Target, a DksA C4-type domain-containing protein from a Myxococcales bacterium: MSDIEAPQWSVQTAETWIKALLPEPVIRSELPGDVVLLQAGDPGQVVVRLKPAALRIGVFSQRWWRDRGVLVDETLIAVPWVRLPSSLVHAQAVVRSLIEAATALRRSRYFHCEVCQQQRPPELQVATSTGKRTCQTCWAEQ

Starting nanobody: QVQLQESGGGLVQPGGSLRLSCAASGTISSRPVLGWYRQAPGKERELVASILWSGFTSYAESVEGRFTISRDNVKNTLYLQMNSLKPEDTAMYYCRDFARNSWGQGTQVTVSS

This is the structural model for those sequences.
């Protein structure tokens, strides 16, 4: 028998505490290949894929197709489970820092709506001929 | 928005090494994520390596242990050191600030015997 030690973390041992670090709400899905998908935030901020060999963290994004939002996420980083610290506190600190980086990137893509004066996700910007940057909510209420 | 320009590609034999550079027009230390992608003919672009503002690095499984991403915050330059190159590493390589919506021309790496 091999003397290879199993990694401290896996999908099964890490999902609960990773989910707790994510912004709510968290939508959980199971994908082929024993992958758990976590989509976090409203509006969406972070997408996490818990794969048998690794944790993948990406930025939530949407693309418009015929006036519908279609989910697109972009993996920023993949971390093999063996590279996470075995200490729960230290592993949480690493994963929290990854989530913070993904969130910061997501927020850097936001635009300023000139009607409601709020920062809004880029997919909510109206594709318009007007000169005023407007979010979909404000456009609909005009 | 930081502009990035790739260089350092070339023709190399299997087992060889190359160091790719990515010169930035501005400060890179505060960018949340920078990275390298590659695209082989007929394939989709794939993430090769990334580095976070915290210094944490990540690699595609196919290059783990052979490639090293690094940055020089003084020179505002991102690097990819590629060792033990294989023919399957042949691709156009692109550096990226992940906030960027467009791709540059990249730098070609060709590994052939």
């Amino acid at each position: 028998m091999s003397d290879i030690e199993a990694p401290q973390w896996s999908v099964q041992t890490a999902e609960t505490w990773i989910k707790a670090l994510l912004p709510e709400p968290v939508i959980r899905s199971e994908l082929p290949g024993d992958v758990v998908l976590l989509q976090a935030g409203d509006p969406g901020q972070v997408v996490v894929r818990l794969k048998p060999a690794a944790l993948r963290i990406g930025v939530f994004s949407q693309r418009w197709w015929r006036d519908r939002g279609v989910l697109v996420d972009e993996t920023l980083i993949a971390v093999p489970w063996v590279r996470l610290p075995s200490s729960l506190v230290h592993a949480q600190a690493v994963v929290r820092s990854l989530i913070e980086a993904a969130t910061a990137l997501r927020r850097s893509r936001y635009f300023h709506c000139e009607v409601c004066q709020q920062q809004r996700p880029p997919e909510l910007q109206v594709a318009t001929s007007t000169g005023k940057r407007t979010c979909q909510t404000c456009w609909a209420e005009q | 928005q930081v502009q990035l320009q790739e260089s350092g590609g070339g023709l190399v034999q299997p087992g060889g090494s190359l160091r790719l550079s990515c010169a930035a027009s501005g400060t890179i230390s505060s960018r949340p994520v920078l990275g390298w992608y590659r695209q082989a003919p007929g394939k989709e672009r794939e993430l090769v390596a990334s580095i976070l503002w915290s210094g944490f690095t990540s690699y595609a499984e196919s290059v783990e242990g052979r490639f090293t991403i690094s940055r020089d915050n003084v020179k505002n330059t991102l690097y990819l050191q590629m060792n033990s190159l294989k023919p399957e590493d042949t691709a156009m390589y692109y550096c990226r600030d992940f906030a960027r919506n467009s791709w540059g021309q990249g730098t070609q790496v060709t590994v052939s015997s």

The site combines a target strand, Glu74 to Pro80, with a largely hydrophobic helix face carrying Val94, Leu98, Ala101, Ala104 and Leu105. Target Arg83 and Arg109 add positive charge. The binder engages it mainly through its CDR loops, especially CDR2. Numbering is sequential along each chain and follows no antibody scheme.

The structures are modeled, so every effect on binding is a prediction rather than a measurement. Each candidate is compared with its parent, the best design so far.

## Candidate 1

What does p.Ser50Gly + p.Phe56Arg do in CDR2?

Prediction: Computed binding goes down, and the parent stays. Binder Ser50 hydrogen-bonds to the backbone of target Leu76, while Phe56 rests against target Ile77, Val79, Val94 and Leu98. The candidate cannot be placed reliably. A charge probably suits that hydrophobic patch poorly, though losing the serine hydroxyl may also matter.

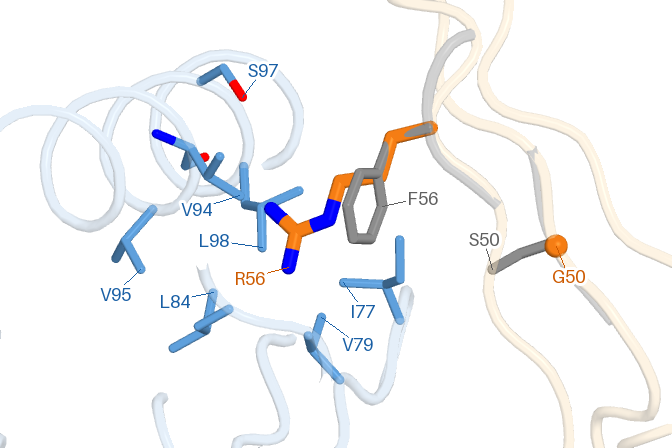
p.Ser50Gly + p.Phe56Arg overlaid on the parent's pose, with old side chains gray, new ones orange and target residues, including Ile77 and Leu98, blue. Here and below, any dashes link polar atoms that lie close in one sampled model; the discussion ignores those that don't recur across predictions.

## Candidate 2

How does p.Phe56Tyr + p.Ala99Ile fare?

Prediction: It comes out behind and is dropped. Tyrosine adds a hydroxyl to the CDR2 ring, and isoleucine enlarges CDR3's Ala99, which only grazes target Leu105, Ser108 and Arg109. Without a dependable model of the complex, neither mutation can be singled out.

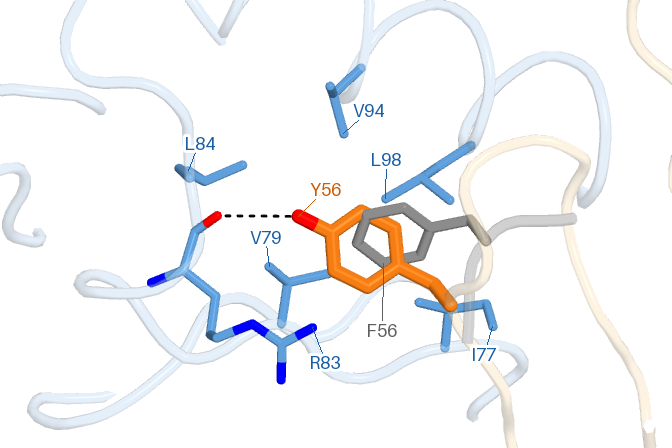
p.Phe56Tyr beside target Ile77, Val79, Val94 and Leu98.

## Candidate 3

What follows from p.Pro32Gly + p.Leu52Tyr?

Prediction: The pair is predicted to bind worse, so the parent stands. CDR1's Pro32 lies against target Ala101, Ala104 and Leu105, and CDR2's Leu52 against target Leu98 and Ala101. The new pose is uncertain, but glycine may give up helix packing and tyrosine may crowd it.

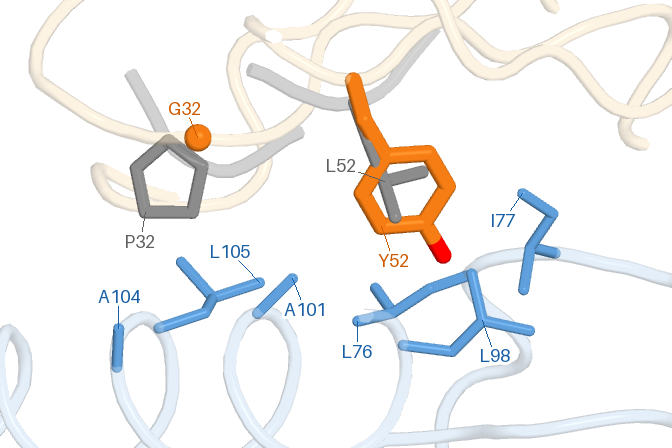
p.Pro32Gly + p.Leu52Tyr on the parent's pose, near target Leu98, Ala101 and Leu105.

## Candidate 4

Does p.Pro32Thr + p.Phe98Tyr help or hurt?

Prediction: Modeled binding falls, and neither mutation is kept. CDR3's Phe98 contacts target Leu76 and Leu105, and its backbone hydrogen-bonds to target Arg109. Both mutations bring hydroxyls to nonpolar contacts, a possible cost, although no trustworthy pose emerges to show it.

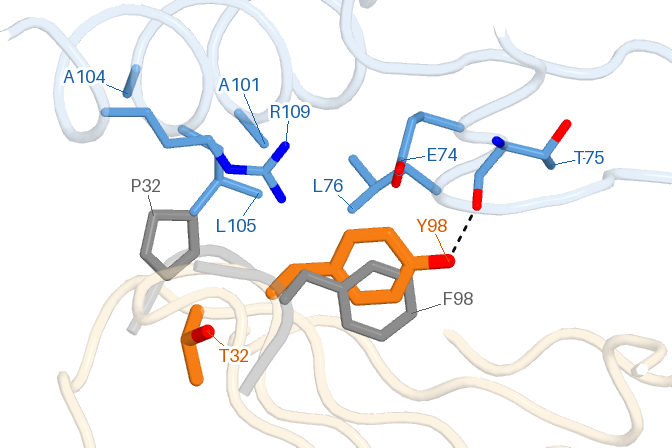
p.Pro32Thr + p.Phe98Tyr with target Leu76, Ala101, Leu105 and Arg109.

## Candidate 5

Where does p.Trp53Tyr + p.Phe56Tyr land?

Prediction: It lands behind the parent and is set aside. CDR2's Trp53 leans on target Ala104, and a smaller ring might cover it less well. The candidate's placement is unresolved, so that effect cannot be separated from the hydroxyl added at binder position 56.

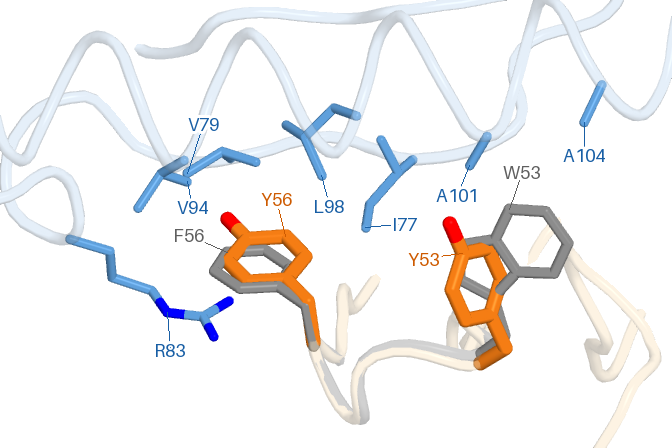
p.Trp53Tyr + p.Phe56Tyr superimposed on the parent's pose, near target Val79, Leu98 and Ala104.

## Candidate 6

What happens with p.Ser30Asn + p.Ser58Gly?

Prediction: Computed binding goes up sharply, and this becomes the parent. CDR1 position 30 has no stable target contact before or after. CDR2's Ser58 touches target Ile77 and hydrogen-bonds to the backbone of Ala78, whereas Gly58 only brushes those residues and target Arg83.

Losing contacts does not explain a gain. Glycine may let CDR2 settle closer to the target strand, but Asn30 could contribute too.

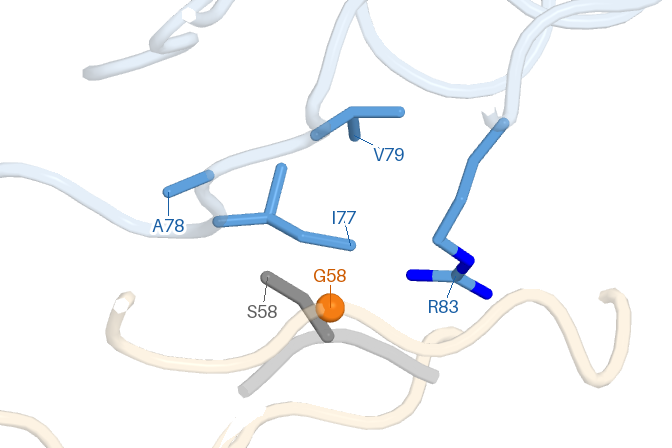
p.Ser58Gly opposite target Ile77, Ala78, Val79 and Arg83.

## Candidate 7

How does p.Thr57Ile + p.Tyr59Arg compare in CDR2?

Prediction: It is predicted to bind worse and is not carried forward. Binder position 57 keeps its backbone hydrogen bond to target Arg83. Tyr59, however, pairs backbone to backbone with target Ala78, while Arg59 loses that bond and sits near Arg83. Repulsion between the arginines plausibly disturbs the pairing.

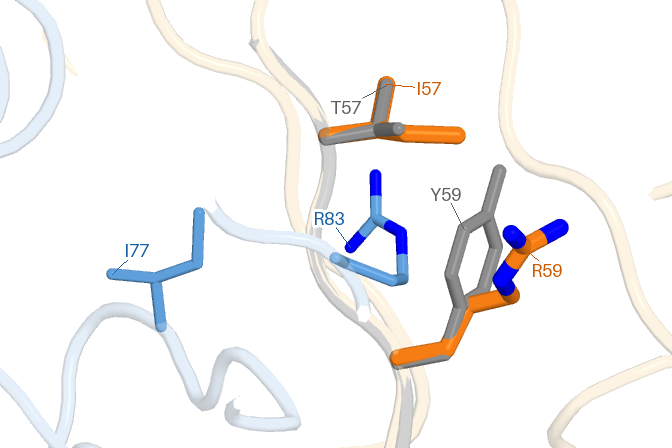
p.Thr57Ile + p.Tyr59Arg with target Ile77 and Arg83.

## Candidate 8

What does p.Gly58Val do alone?

Prediction: Computed binding drops steeply, so glycine stays. Gly58 lightly touches target Ile77, Ala78 and Arg83, and with valine the binder finds no convincing pose. This single mutation suggests there is too little room beside the strand for a branched side chain.

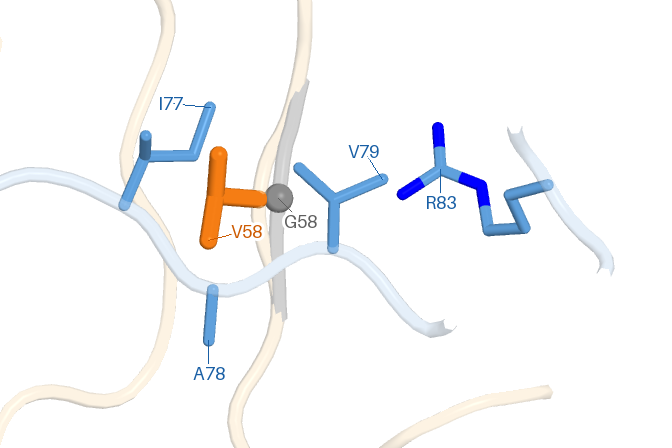
p.Gly58Val laid over the parent's pose, beside target Ile77, Ala78 and Arg83.

## Candidate 9

Which way does p.Ser29Ala + p.Phe56Tyr go?

Prediction: It comes out ahead and becomes the parent. Neither residue at CDR1 position 29 holds a target contact, and Tyr56 meets target Ile77, Val79, Val94 and Leu98 just as phenylalanine does. The contacts leave the gain unexplained. Tyr56 also appears in candidates 2 and 5, so their accompanying mutations or earlier parent may account for the difference.

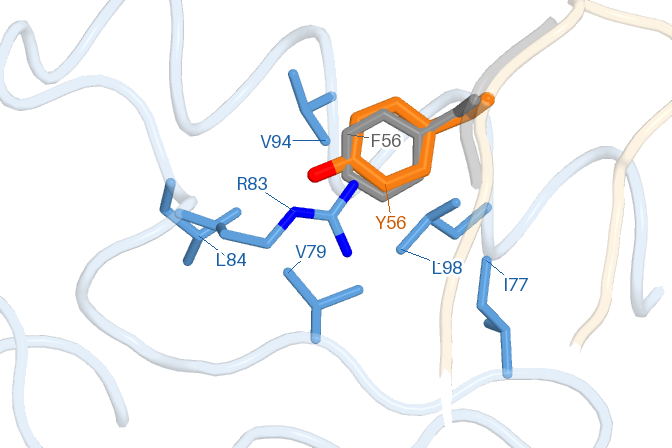
p.Phe56Tyr among target Ile77, Val79, Val94 and Leu98.

## Candidate 10

What comes of reversing a CDR3 charge with p.Arg100Asp?

Prediction: Modeled binding improves, and Asp100 joins the parent. Neither side chain makes lasting contact with the target. The gain belongs to this mutation, but a cause, such as less long-range repulsion from target arginines, can only be inferred.

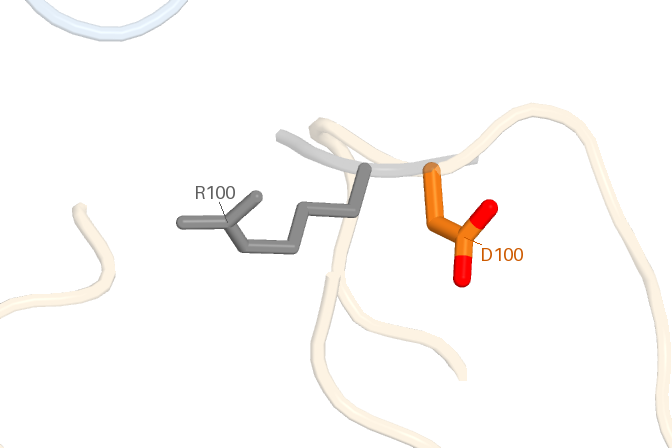
p.Arg100Asp, with no target residue near enough to draw.

## Candidate 11

How does p.Gly58Val + p.Ala99Val perform?

Prediction: It falls far behind, leaving the parent unchanged. Binder Gly58 skims target Ile77 and Ala78, and Ala99 skims target Leu105, Ser108 and Arg109. The new contacts cannot be assigned reliably. Given candidate 8, Val58 could explain the loss without any effect from Val99.

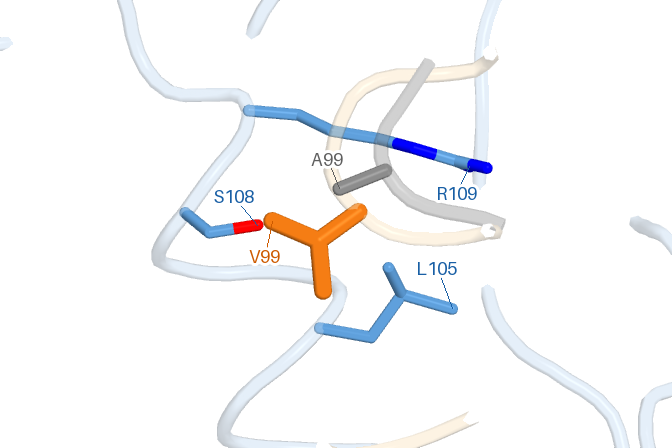
p.Ala99Val on the parent's pose, facing target Leu105, Ser108 and Arg109.

## Candidate 12

What is the effect of p.Tyr56Phe + p.Gly58Asn?

Prediction: Much weaker binding is expected, and the pair is dropped. No well-defined pose results. Phenylalanine already fits the target's hydrophobic patch in earlier parents, so suspicion falls mainly on Asn58 crowding target Ile77 and Ala78, though removing the tyrosine hydroxyl may add to the loss.

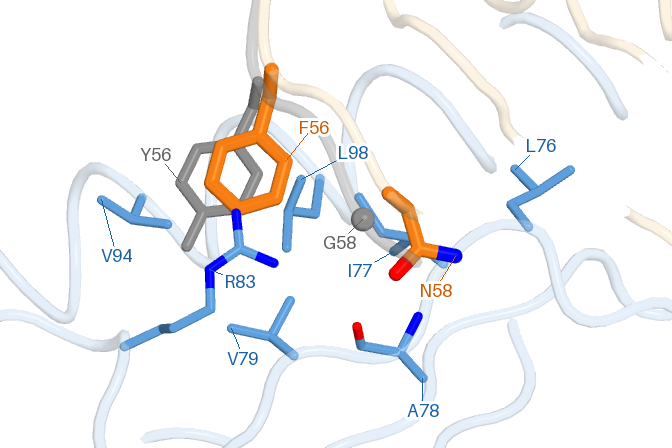
p.Tyr56Phe + p.Gly58Asn near target Ile77, Ala78, Val79 and Leu98.

## Candidate 13

Where does p.Ser54His + p.Tyr56Arg leave the design?

Prediction: Computed binding goes far down, and the parent remains. CDR2's Ser54 just reaches target Ser97, while Tyr56 covers the hydrophobic patch. The candidate's position is uncertain. As in candidate 1, replacing the ring with arginine is a likely cost, but again it is not tested alone.

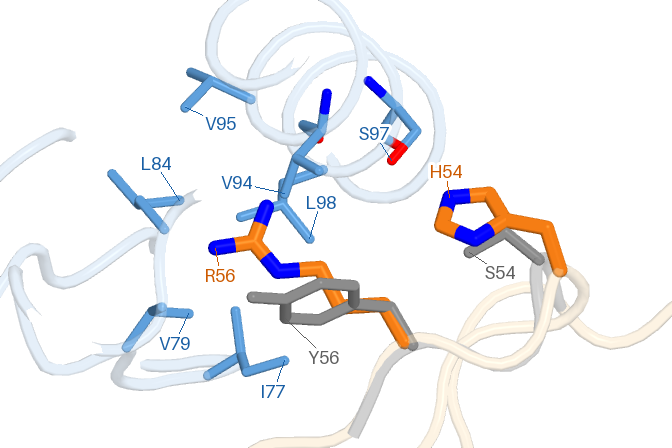
p.Ser54His + p.Tyr56Arg overlaid on the parent's pose, near target Val79, Val94, Ser97 and Leu98.

## Candidate 14

What results from p.Val33Ile + p.Gly58Val?

Prediction: It is predicted to bind far worse and is discarded. CDR1's Val33 grazes target Leu76 and Leu105, whereas Ile33 sits firmly against target Leu76, Ile77 and Ala101. Val58, like glycine, scarcely meets target Ile77 and Ala78.

Elsewhere, binder Leu47 loses its contact with target Thr75, Ser50 its hydrogen bond to target Leu76, and Tyr56 its contact with target Ile77. The added bulk seems to push the binder off the strand.

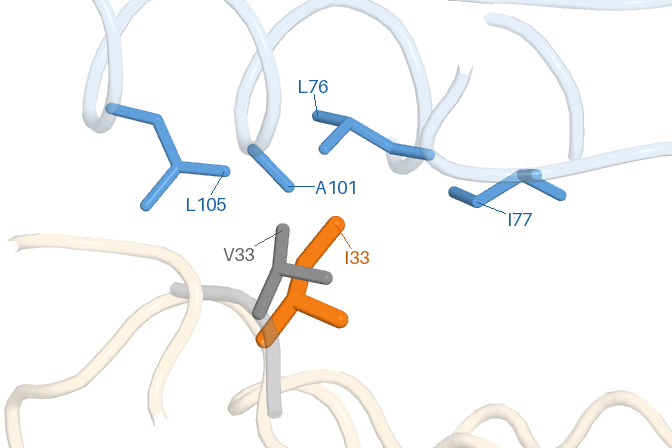
p.Val33Ile with target Leu76, Ile77, Ala101 and Leu105.

## Candidate 15

How does p.Pro32Ile + p.Arg96His turn out?

Prediction: It comes out ahead, and both mutations are kept. Ile32 retains proline's contacts with target Ala101, Ala104 and Leu105. CDR3's Arg96 forms a salt bridge with target Glu74 but lies near positive target Arg109, while His96 has no persistent contact.

Binder Val33 now presses on target Leu76, Ser50 meets target Ile77, and framework Glu61 gains a salt bridge with target Arg56. Better hydrophobic fit, relief of repulsion or both may be responsible.

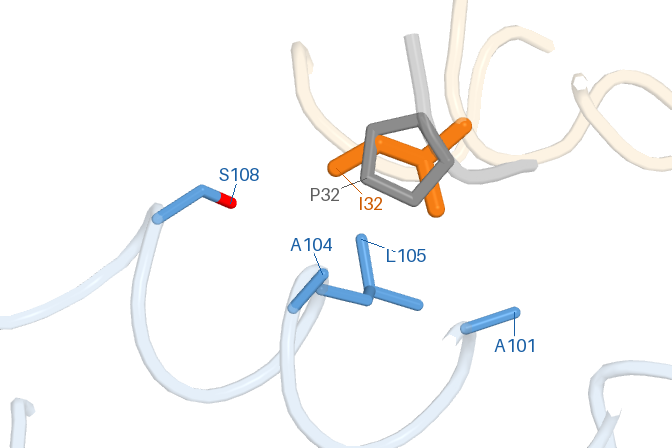
p.Pro32Ile beside target Ala101, Ala104, Leu105 and Ser108.

## The resulting design

Candidate 15 is the best overall and is predicted to bind far better than the start: QVQLQESGGGLVQPGGSLRLSCAASGTIANRIVLGWYRQAPGKERELVASILWSGYTGYAESVEGRFTISRDNVKNTLYLQMNSLKPEDTAMYYCHDFADNSWGQGTQVTVSS

It carries p.Ser29Ala + p.Ser30Asn + p.Pro32Ile + p.Phe56Tyr + p.Ser58Gly + p.Arg96His + p.Arg100Asp, and its interface is modeled with confidence.

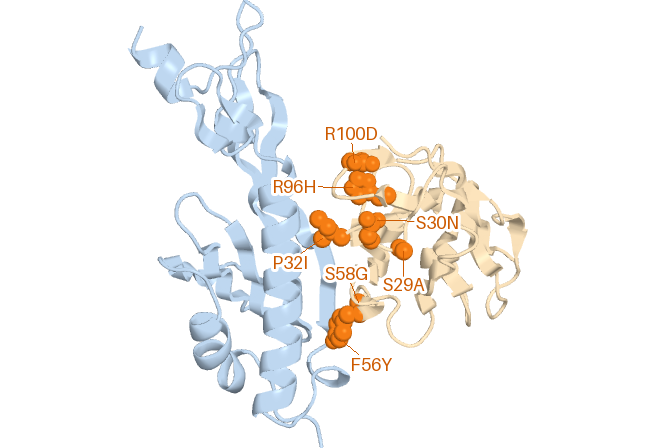
The whole complex, with the target pale blue, the binder pale orange and side chains that differ from the start as orange spheres.

The predictions favor hydrophobic cover for the target's helix and strand. Binder Ile32 and Leu52 supply aliphatic surface against the helix, Trp53 adds a ring, and Val33 and Leu47 lie against the strand. Aromatic Tyr56 and Phe98 each span both elements.

Along the strand, they favor glycine at binder position 58, with Ser50 and the Tyr59 backbone hydrogen-bonding to the target backbone. Around this core, binder Thr57 and Glu64 engage target Arg83, and Glu61 pairs with target Lys51 and Arg56. Aspartate is preferred to arginine at binder position 100, even without steady contact.

The predictions argue most strongly against bulk at binder position 58. On the less certain evidence of paired mutations, they also disfavor arginine at 56 or 59, and glycine or threonine at 32.